# Editing a nanobody against a Parcubacteria cytotoxin

The surface covered by the binder was a patch of β-strands and neighbouring loops, where aromatic and aliphatic side chains lay among charged ones. It belonged to a cytotoxin from the Parcubacteria group, possibly one domain of that protein. The binder was a 122-residue nanobody. All structures and binding effects described here were predicted by computation, and none was measured.

Target sequence: MHLVVRTDDFKRALTRLPSRIRELCDRQLAILESDWRDPRLHTKKLRLRDEIYSFRITSSYRAQFYFSVENRIIVFDVDHRKDAYRKRRR

Starting nanobody: QVQLQESGGGLVQAGGSLRLSCAASGNILSRNTVGWYRQAPGKEREFVASILGERLTDYADSVKGRFTISRDNAKNTVYLQMNSLKPEDTAVYYCAVLLISPGPDGTLTQYWGQGTQVTVSS

Here is the predicted structure of the unmutated complex.
């Protein structure tokens, strides 16, 4: 079980998403807090970044996180999964 | 075995500045999450700041805007720059690093330093 922390960048990214996606994000974050390996999350380690992971919000949106000490998970981004150039803007 | 060494603590007047350093044996700080925590007597240990990579930083609300965490990979050292210090910042400050074992269960192992005292006088 982990304490999920939302960064200011993550909170800003959420405001740009439809309200339904924001509601589903809250549900997925609760699952992440309970068990980051839960199959409903489809968690993946990103090959281009050390120790950065992503998980599913919906079929179209994913969020990114990393682990910190004292059982913290730091969620720092959420974006549309089909954007091939999404990482360059950050 | 991982060994962490904090330094840079001391006594400083309110409004002053200190820079804490966290050094490690080996090259573990550059690719792993490193955090600073603090504990005042009779209080629970609290999160101060963390860093992963070059720019993935997080801060407690109580220090945001005053403290900056940074990394110098050439020196295998993580810093906490503390500005505009207040008496309520008085605590033992601990550096910690998180290592992720790639085993079947993805074991997470935390290593902690011994701490450095920061005392802010009014």

Residues were numbered sequentially along each chain, without an antibody numbering scheme. At the start, all three CDRs and part of the framework gathered around the target's strand Y66 to V69 and its surroundings. Each candidate was built on the best design so far, called the reference, and compared with it. Edits were carried forward only when a candidate became the new reference.

## R31D/T33I

Under R31D/T33I, the predicted affinity moved sharply downward, and no reliable complex emerged. In CDR1, R31 had grazed the target's acidic D50 and E51, while T33 had rested on target Y66 and S68 and hydrogen-bonded to the F67 backbone. Aspartate may have been repelled, and isoleucine lacked the hydroxyl for that bond, so either could have been responsible.

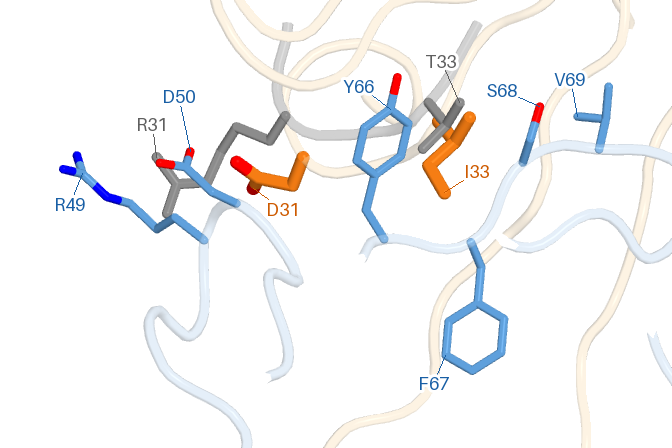
R31D/T33I near target D50, Y66, F67 and S68, with old side chains gray, new ones orange and target residues blue. Dashes in these pictures mark polar contacts in a single prediction; the text goes by what most predictions agree on, which may be fewer bonds.

## T57Y

T57Y appeared detrimental to predicted binding. This CDR2 threonine had only brushed target Y66, and the tyrosine variant could not be placed with confidence. So faint a contact did not explain the loss, though the larger ring may have disturbed the loop.

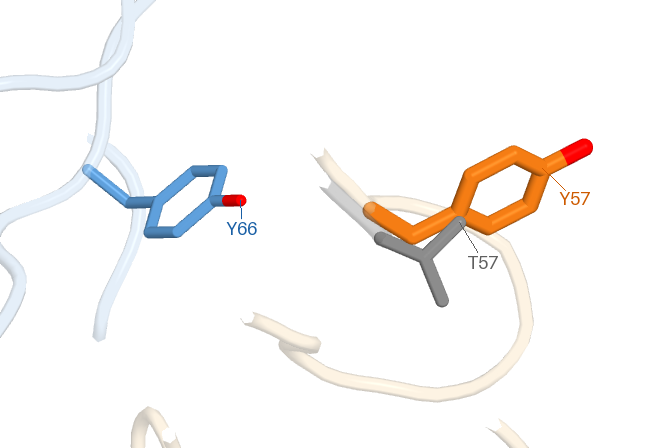
T57Y beside target Y66.

## S50Q/D58N

Within the binder's CDR2, the S50Q/D58N change did not appreciably alter the modelled affinity. Q50 reached further than serine, hydrogen-bonding to target S68 and leaning on I74. N58 gave up aspartate's salt bridge to target R72 and its contact with I74, touching T7 instead. Elsewhere, binder L98 gained contact with target V69, while binder Y37 lost its V69 backbone bond and E70 contact. Gains and losses may have cancelled.

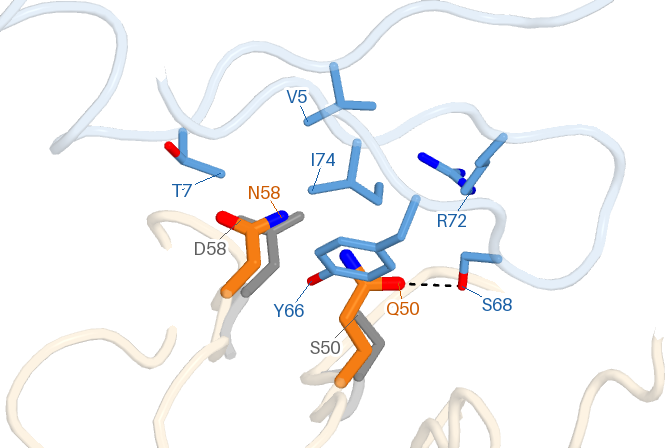
S50Q/D58N with target T7, S68, R72 and I74.

## R31S/Q110H

What R31S/Q110H did, basically, was reduce predicted binding, leaving the complex uncertain. Serine removed CDR1's positive charge near target D50 and E51. In CDR3, Q110 had lain against target V69 and hydrogen-bonded to the E70 backbone, a geometry the shorter, stiffer histidine might not reproduce.

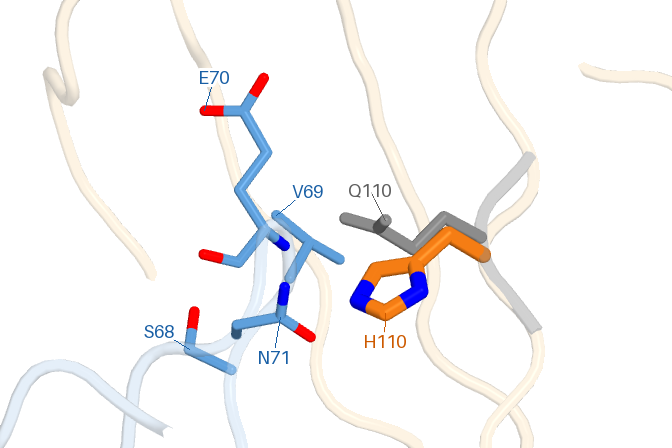
Q110H near target V69 and E70.

## T33R/L108F

Under T33R/L108F, the computed affinity moved downward, and no dependable binding mode was found. Arginine replaced the small threonine that fitted against target Y66 to S68, and phenylalanine replaced a CDR3 leucine resting on target F67. Both added bulk at existing contacts, so crowding was plausible at either.

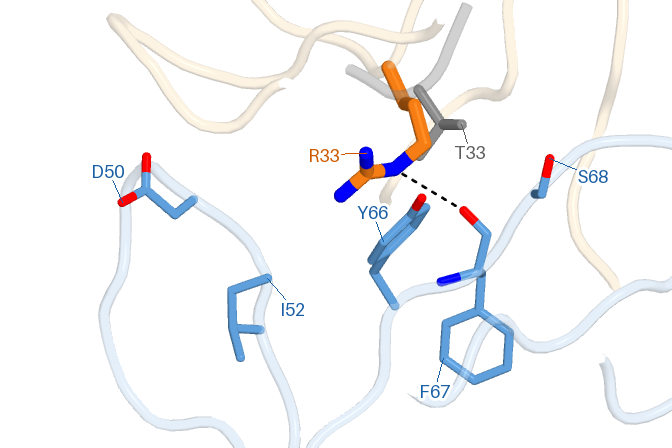
T33R beside target Y66, F67 and S68.

## L56V/A96S

L56V/A96S appeared strongly detrimental to predicted binding and gave no trustworthy complex. L56 in CDR2 had nestled among target I52, Y66 and F76, with a backbone hydrogen bond to Y66, and A96 in CDR3 had touched target V69. Valine may have fallen short of the hydrophobic cluster, while serine brought a polar group to a nonpolar contact.

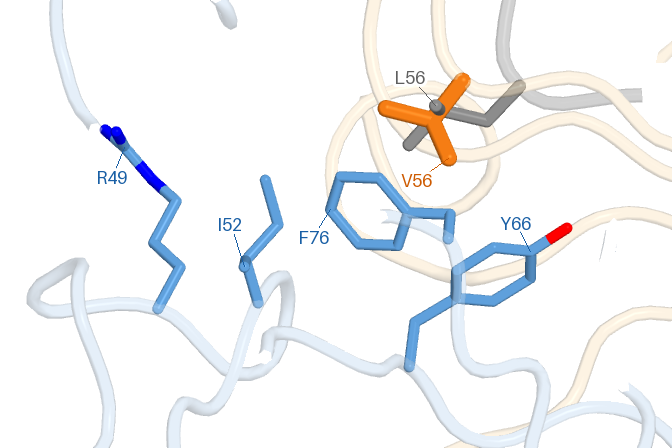
L56V facing target I52, Y66 and F76.

## R31Y/D58S

Within the binder, the R31Y/D58S change decreased the predicted affinity, and the placement became unreliable. The edits removed the arginine near target D50 and E51 and the aspartate paired with target R72. That salt bridge had been lost without net cost in S50Q/D58N, so its absence alone was an incomplete explanation.

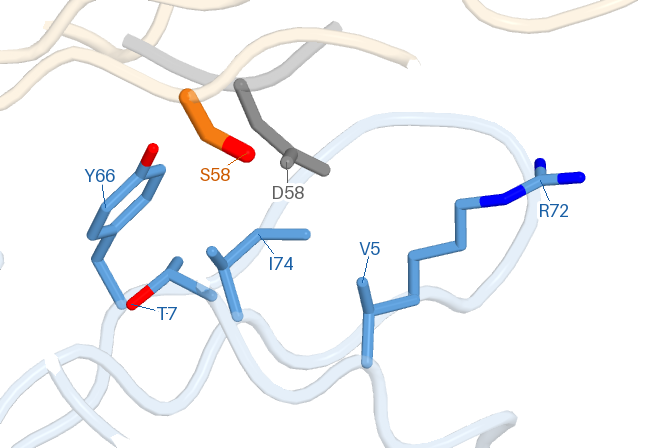
D58S near target T7, R72 and I74.

## L56M

What L56M did was weaken modelled binding, with no convincing complex remaining. Methionine was hydrophobic like leucine, but unbranched and more flexible. This single edit suggested that target I52, Y66 and F76 responded to shape as well as hydrophobicity.

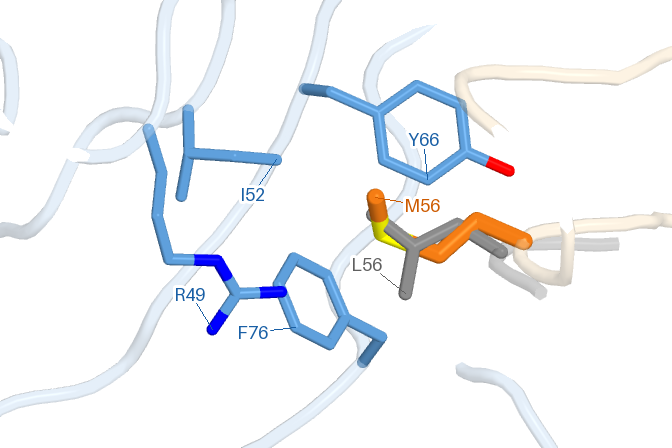
L56M facing target I52, Y66 and F76.

## L56F/D105N

Under L56F/D105N, the predicted affinity hardly moved. F56 still met target I52, Y66 and F76, but lost the backbone bond to Y66. In CDR3, N105 lost the backbone bond that aspartate had made to target R37. Binder F47 and L98 picked up contacts with target V69, as did S50 with S68, while binder T33 and Y37 lost some of their hold. The cluster evidently had room for a ring, with no net benefit in this pairing.

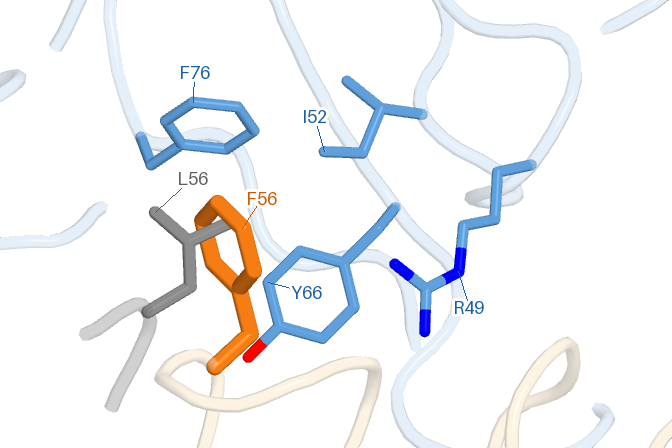
L56F facing target I52, Y66 and F76.

## D58H/G106T

D58H/G106T appeared beneficial to predicted binding and became the reference. H58 exchanged the salt bridge to target R72 for packing against V5 and T7, while keeping I74. In CDR3, T106 retained glycine's backbone bond to target R37 and added a side chain against W36. Both edits extended contact with uncharged surface, a likely source of the gain, but their shares could not be separated.

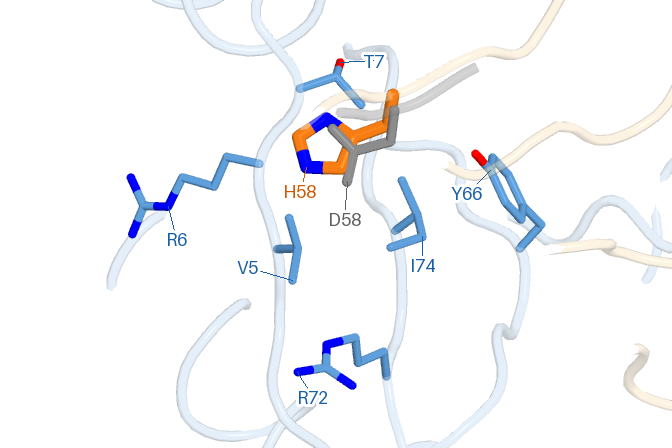
D58H with target V5, T7, R72 and I74.

## L52F/L98I

Within the binder, the L52F/L98I change greatly decreased the computed affinity, and no credible complex formed. L52 in CDR2 had pressed on target Y66, and L98 in CDR3 on F67 and S68. Both replacements were hydrophobic, so a larger ring or a shifted branch point may have fitted poorly against the central strand.

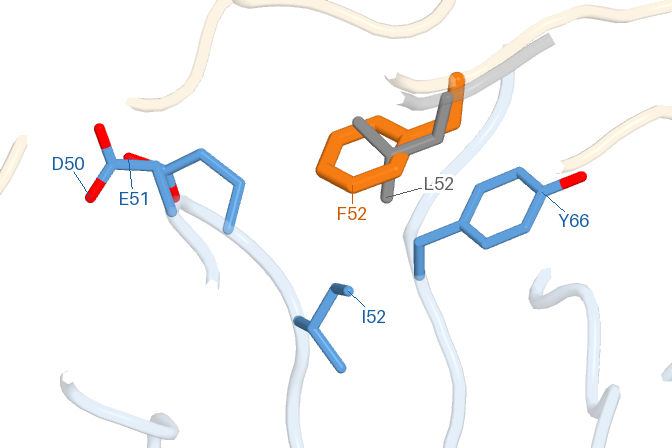
L52F near target I52 and Y66.

## L98M/Q110H

What L98M/Q110H did, basically, was cut predicted binding severely, leaving the binder's position unresolved. Methionine changed the shape presented to target F67 and S68, and histidine again displaced the glutamine at target V69 and E70. Both candidates carrying H110 had fared badly, though each included another edit.

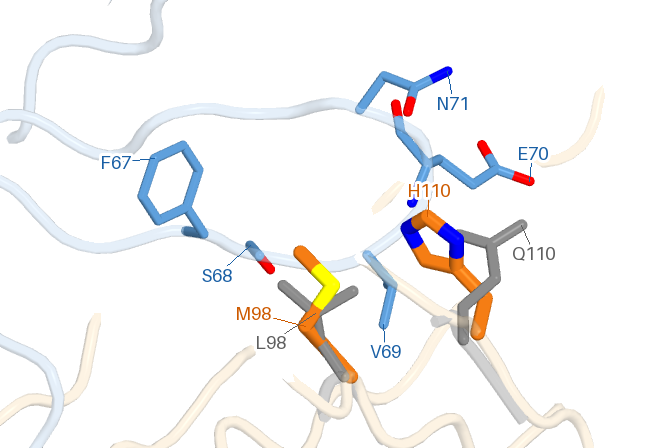
L98M/Q110H along target F67, S68, V69 and E70.

## T106S/L108I

Under T106S/L108I, the modelled affinity moved downward. S106 kept the backbone bond to target R37 but no longer reached W36. I108 still touched target F67, and binder L98 gained contact with V69. The missing threonine methyl group offered a simple explanation, although the isoleucine could also have contributed.

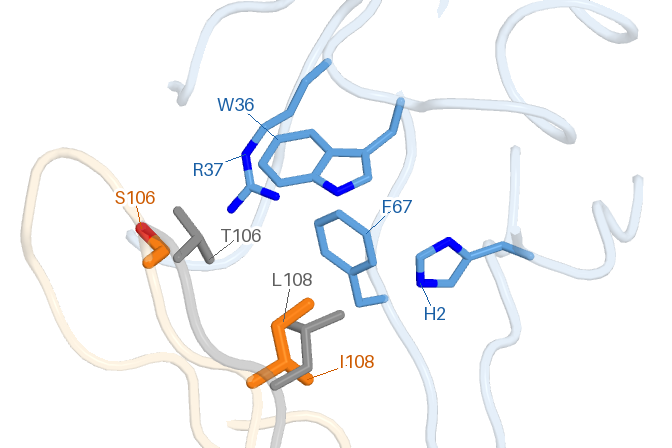
T106S/L108I with target W36, R37 and F67.

## S50T

S50T appeared beneficial to predicted binding and joined the reference. The CDR2 serine had been hydrogen-bonding to target Y66. Threonine bonded to S68 instead and packed against Y66 and I74, its hydroxyl and methyl apparently suiting this mixed surface. New hydrogen bonds also linked binder Y37 to target R72, the L56 backbone to Y66, and Q110 to E70, while binder W112 lost contact with V69. One added methyl group seemed to have reseated the wider interface.

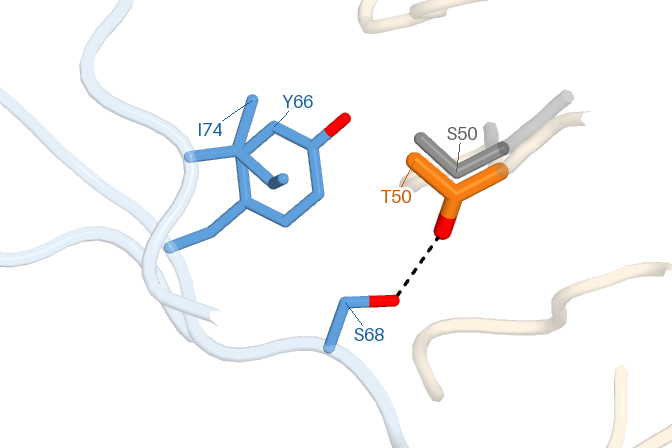
S50T among target Y66, S68 and I74.

## P104I

Within the binder, the P104I change left the predicted affinity essentially unaltered. The CDR3 proline had made no lasting contact, and isoleucine merely skimmed target R37. Added hydrophobicity probably had too little to pack against here.

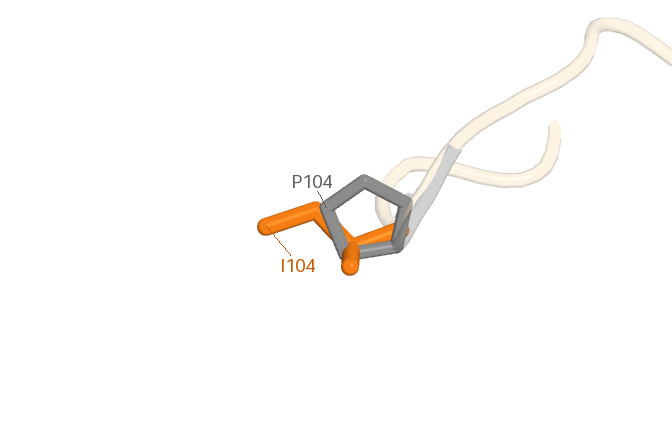
P104I, with no target residue close enough to be drawn.

## L98T/T106D

What L98T/T106D did was reduce computed binding steeply, with no well-defined complex. Threonine shortened and polarized the side chain covering target F67 and S68. Aspartate put a charge where T106 had met target W36, and any attraction to nearby R37 evidently did not rescue the pair.

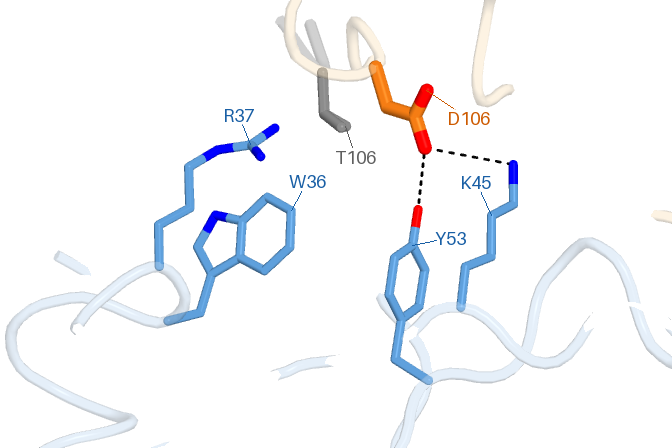
T106D near target W36 and R37.

## L99I/L108M

Under L99I/L108M, the predicted affinity moved upward, and this candidate became the reference. In CDR3, M108 kept leucine's contact with target F67 and extended to W36, as a long, flexible side chain could between aromatic rings. Position 99 made no persistent target contact before or after. The contacts pointed to methionine, but an effect of I99 on loop shape could not be excluded.

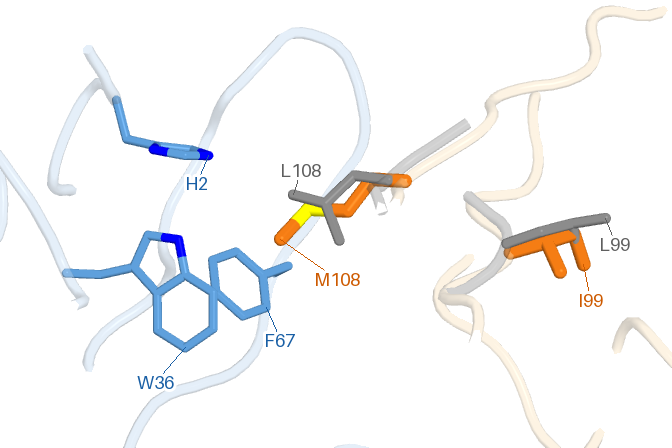
L99I/L108M with target W36 and F67.

## T50S/Q110E

T50S/Q110E appeared detrimental to predicted binding. S50 returned to bonding with target Y66, giving up threonine's packing and its bond to S68, and binder Y37 let go of target R72. E110 kept the V69 contact and the bond to the E70 backbone, but lost glutamine's additional bond to E70, whose negative charge may have repelled it. New contacts from binder L98 and W112 to target V69 did not make up the difference.

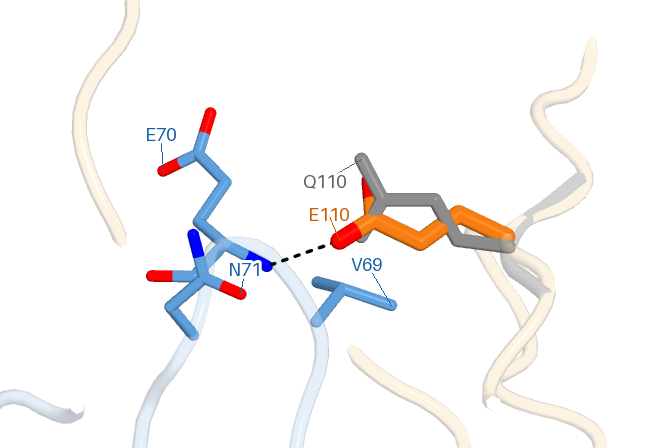
Q110E beside target V69 and E70.

## The resulting complex

The best design overall carried S50T/D58H/L99I/G106T/L108M. Its predicted binding was far better than that of the starting nanobody, and its interface was modelled with confidence.

Final nanobody: QVQLQESGGGLVQAGGSLRLSCAASGNILSRNTVGWYRQAPGKEREFVATILGERLTHYADSVKGRFTISRDNAKNTVYLQMNSLKPEDTAVYYCAVLIISPGPDTTMTQYWGQGTQVTVSS

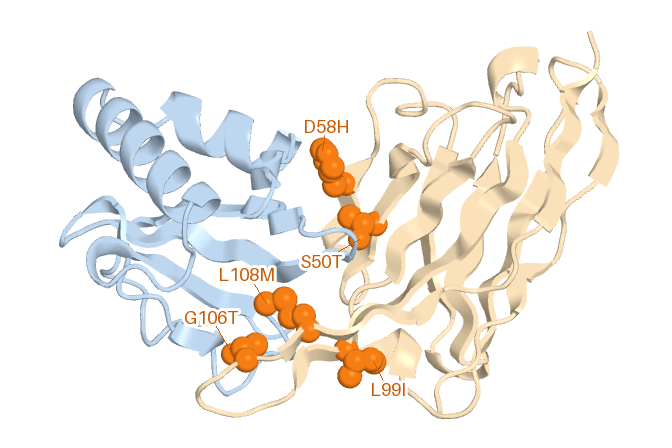
The whole final complex, with the target pale blue, the binder pale orange and side chains that differ from the start as orange spheres.

## What this target wants from a binder

The predictions favored close, well-shaped packing along target Y66 to V69. Binder T33 and T50 supplied small side chains that both packed and hydrogen-bonded, with the evidence clearest for T50. L52, A96, L98 and I100 provided nonpolar cover. Against target I52, Y66 and F76, position 56 suited leucine and tolerated phenylalanine in one pairing.

Around this core, the predictions favored H58 against target V5, T7 and I74, and T106 and M108 against W36, although each arrived with a second edit. Neutral Q110 suited target E70. The framework contributed too, with Y37 and F47 at target R72, W112 at E70 and K64 paired with D8.

Within the models, the edit most clearly worth avoiding for shape was methionine at 56, and tyrosine at 57 was also unfavorable alone. Paired edits advised caution about replacing R31, T33 or L98, shrinking 56 or 106, enlarging 52, using histidine at 110, and placing acids at 106 or 110. Keeping the original salt bridge at 58 was not required for better predicted binding.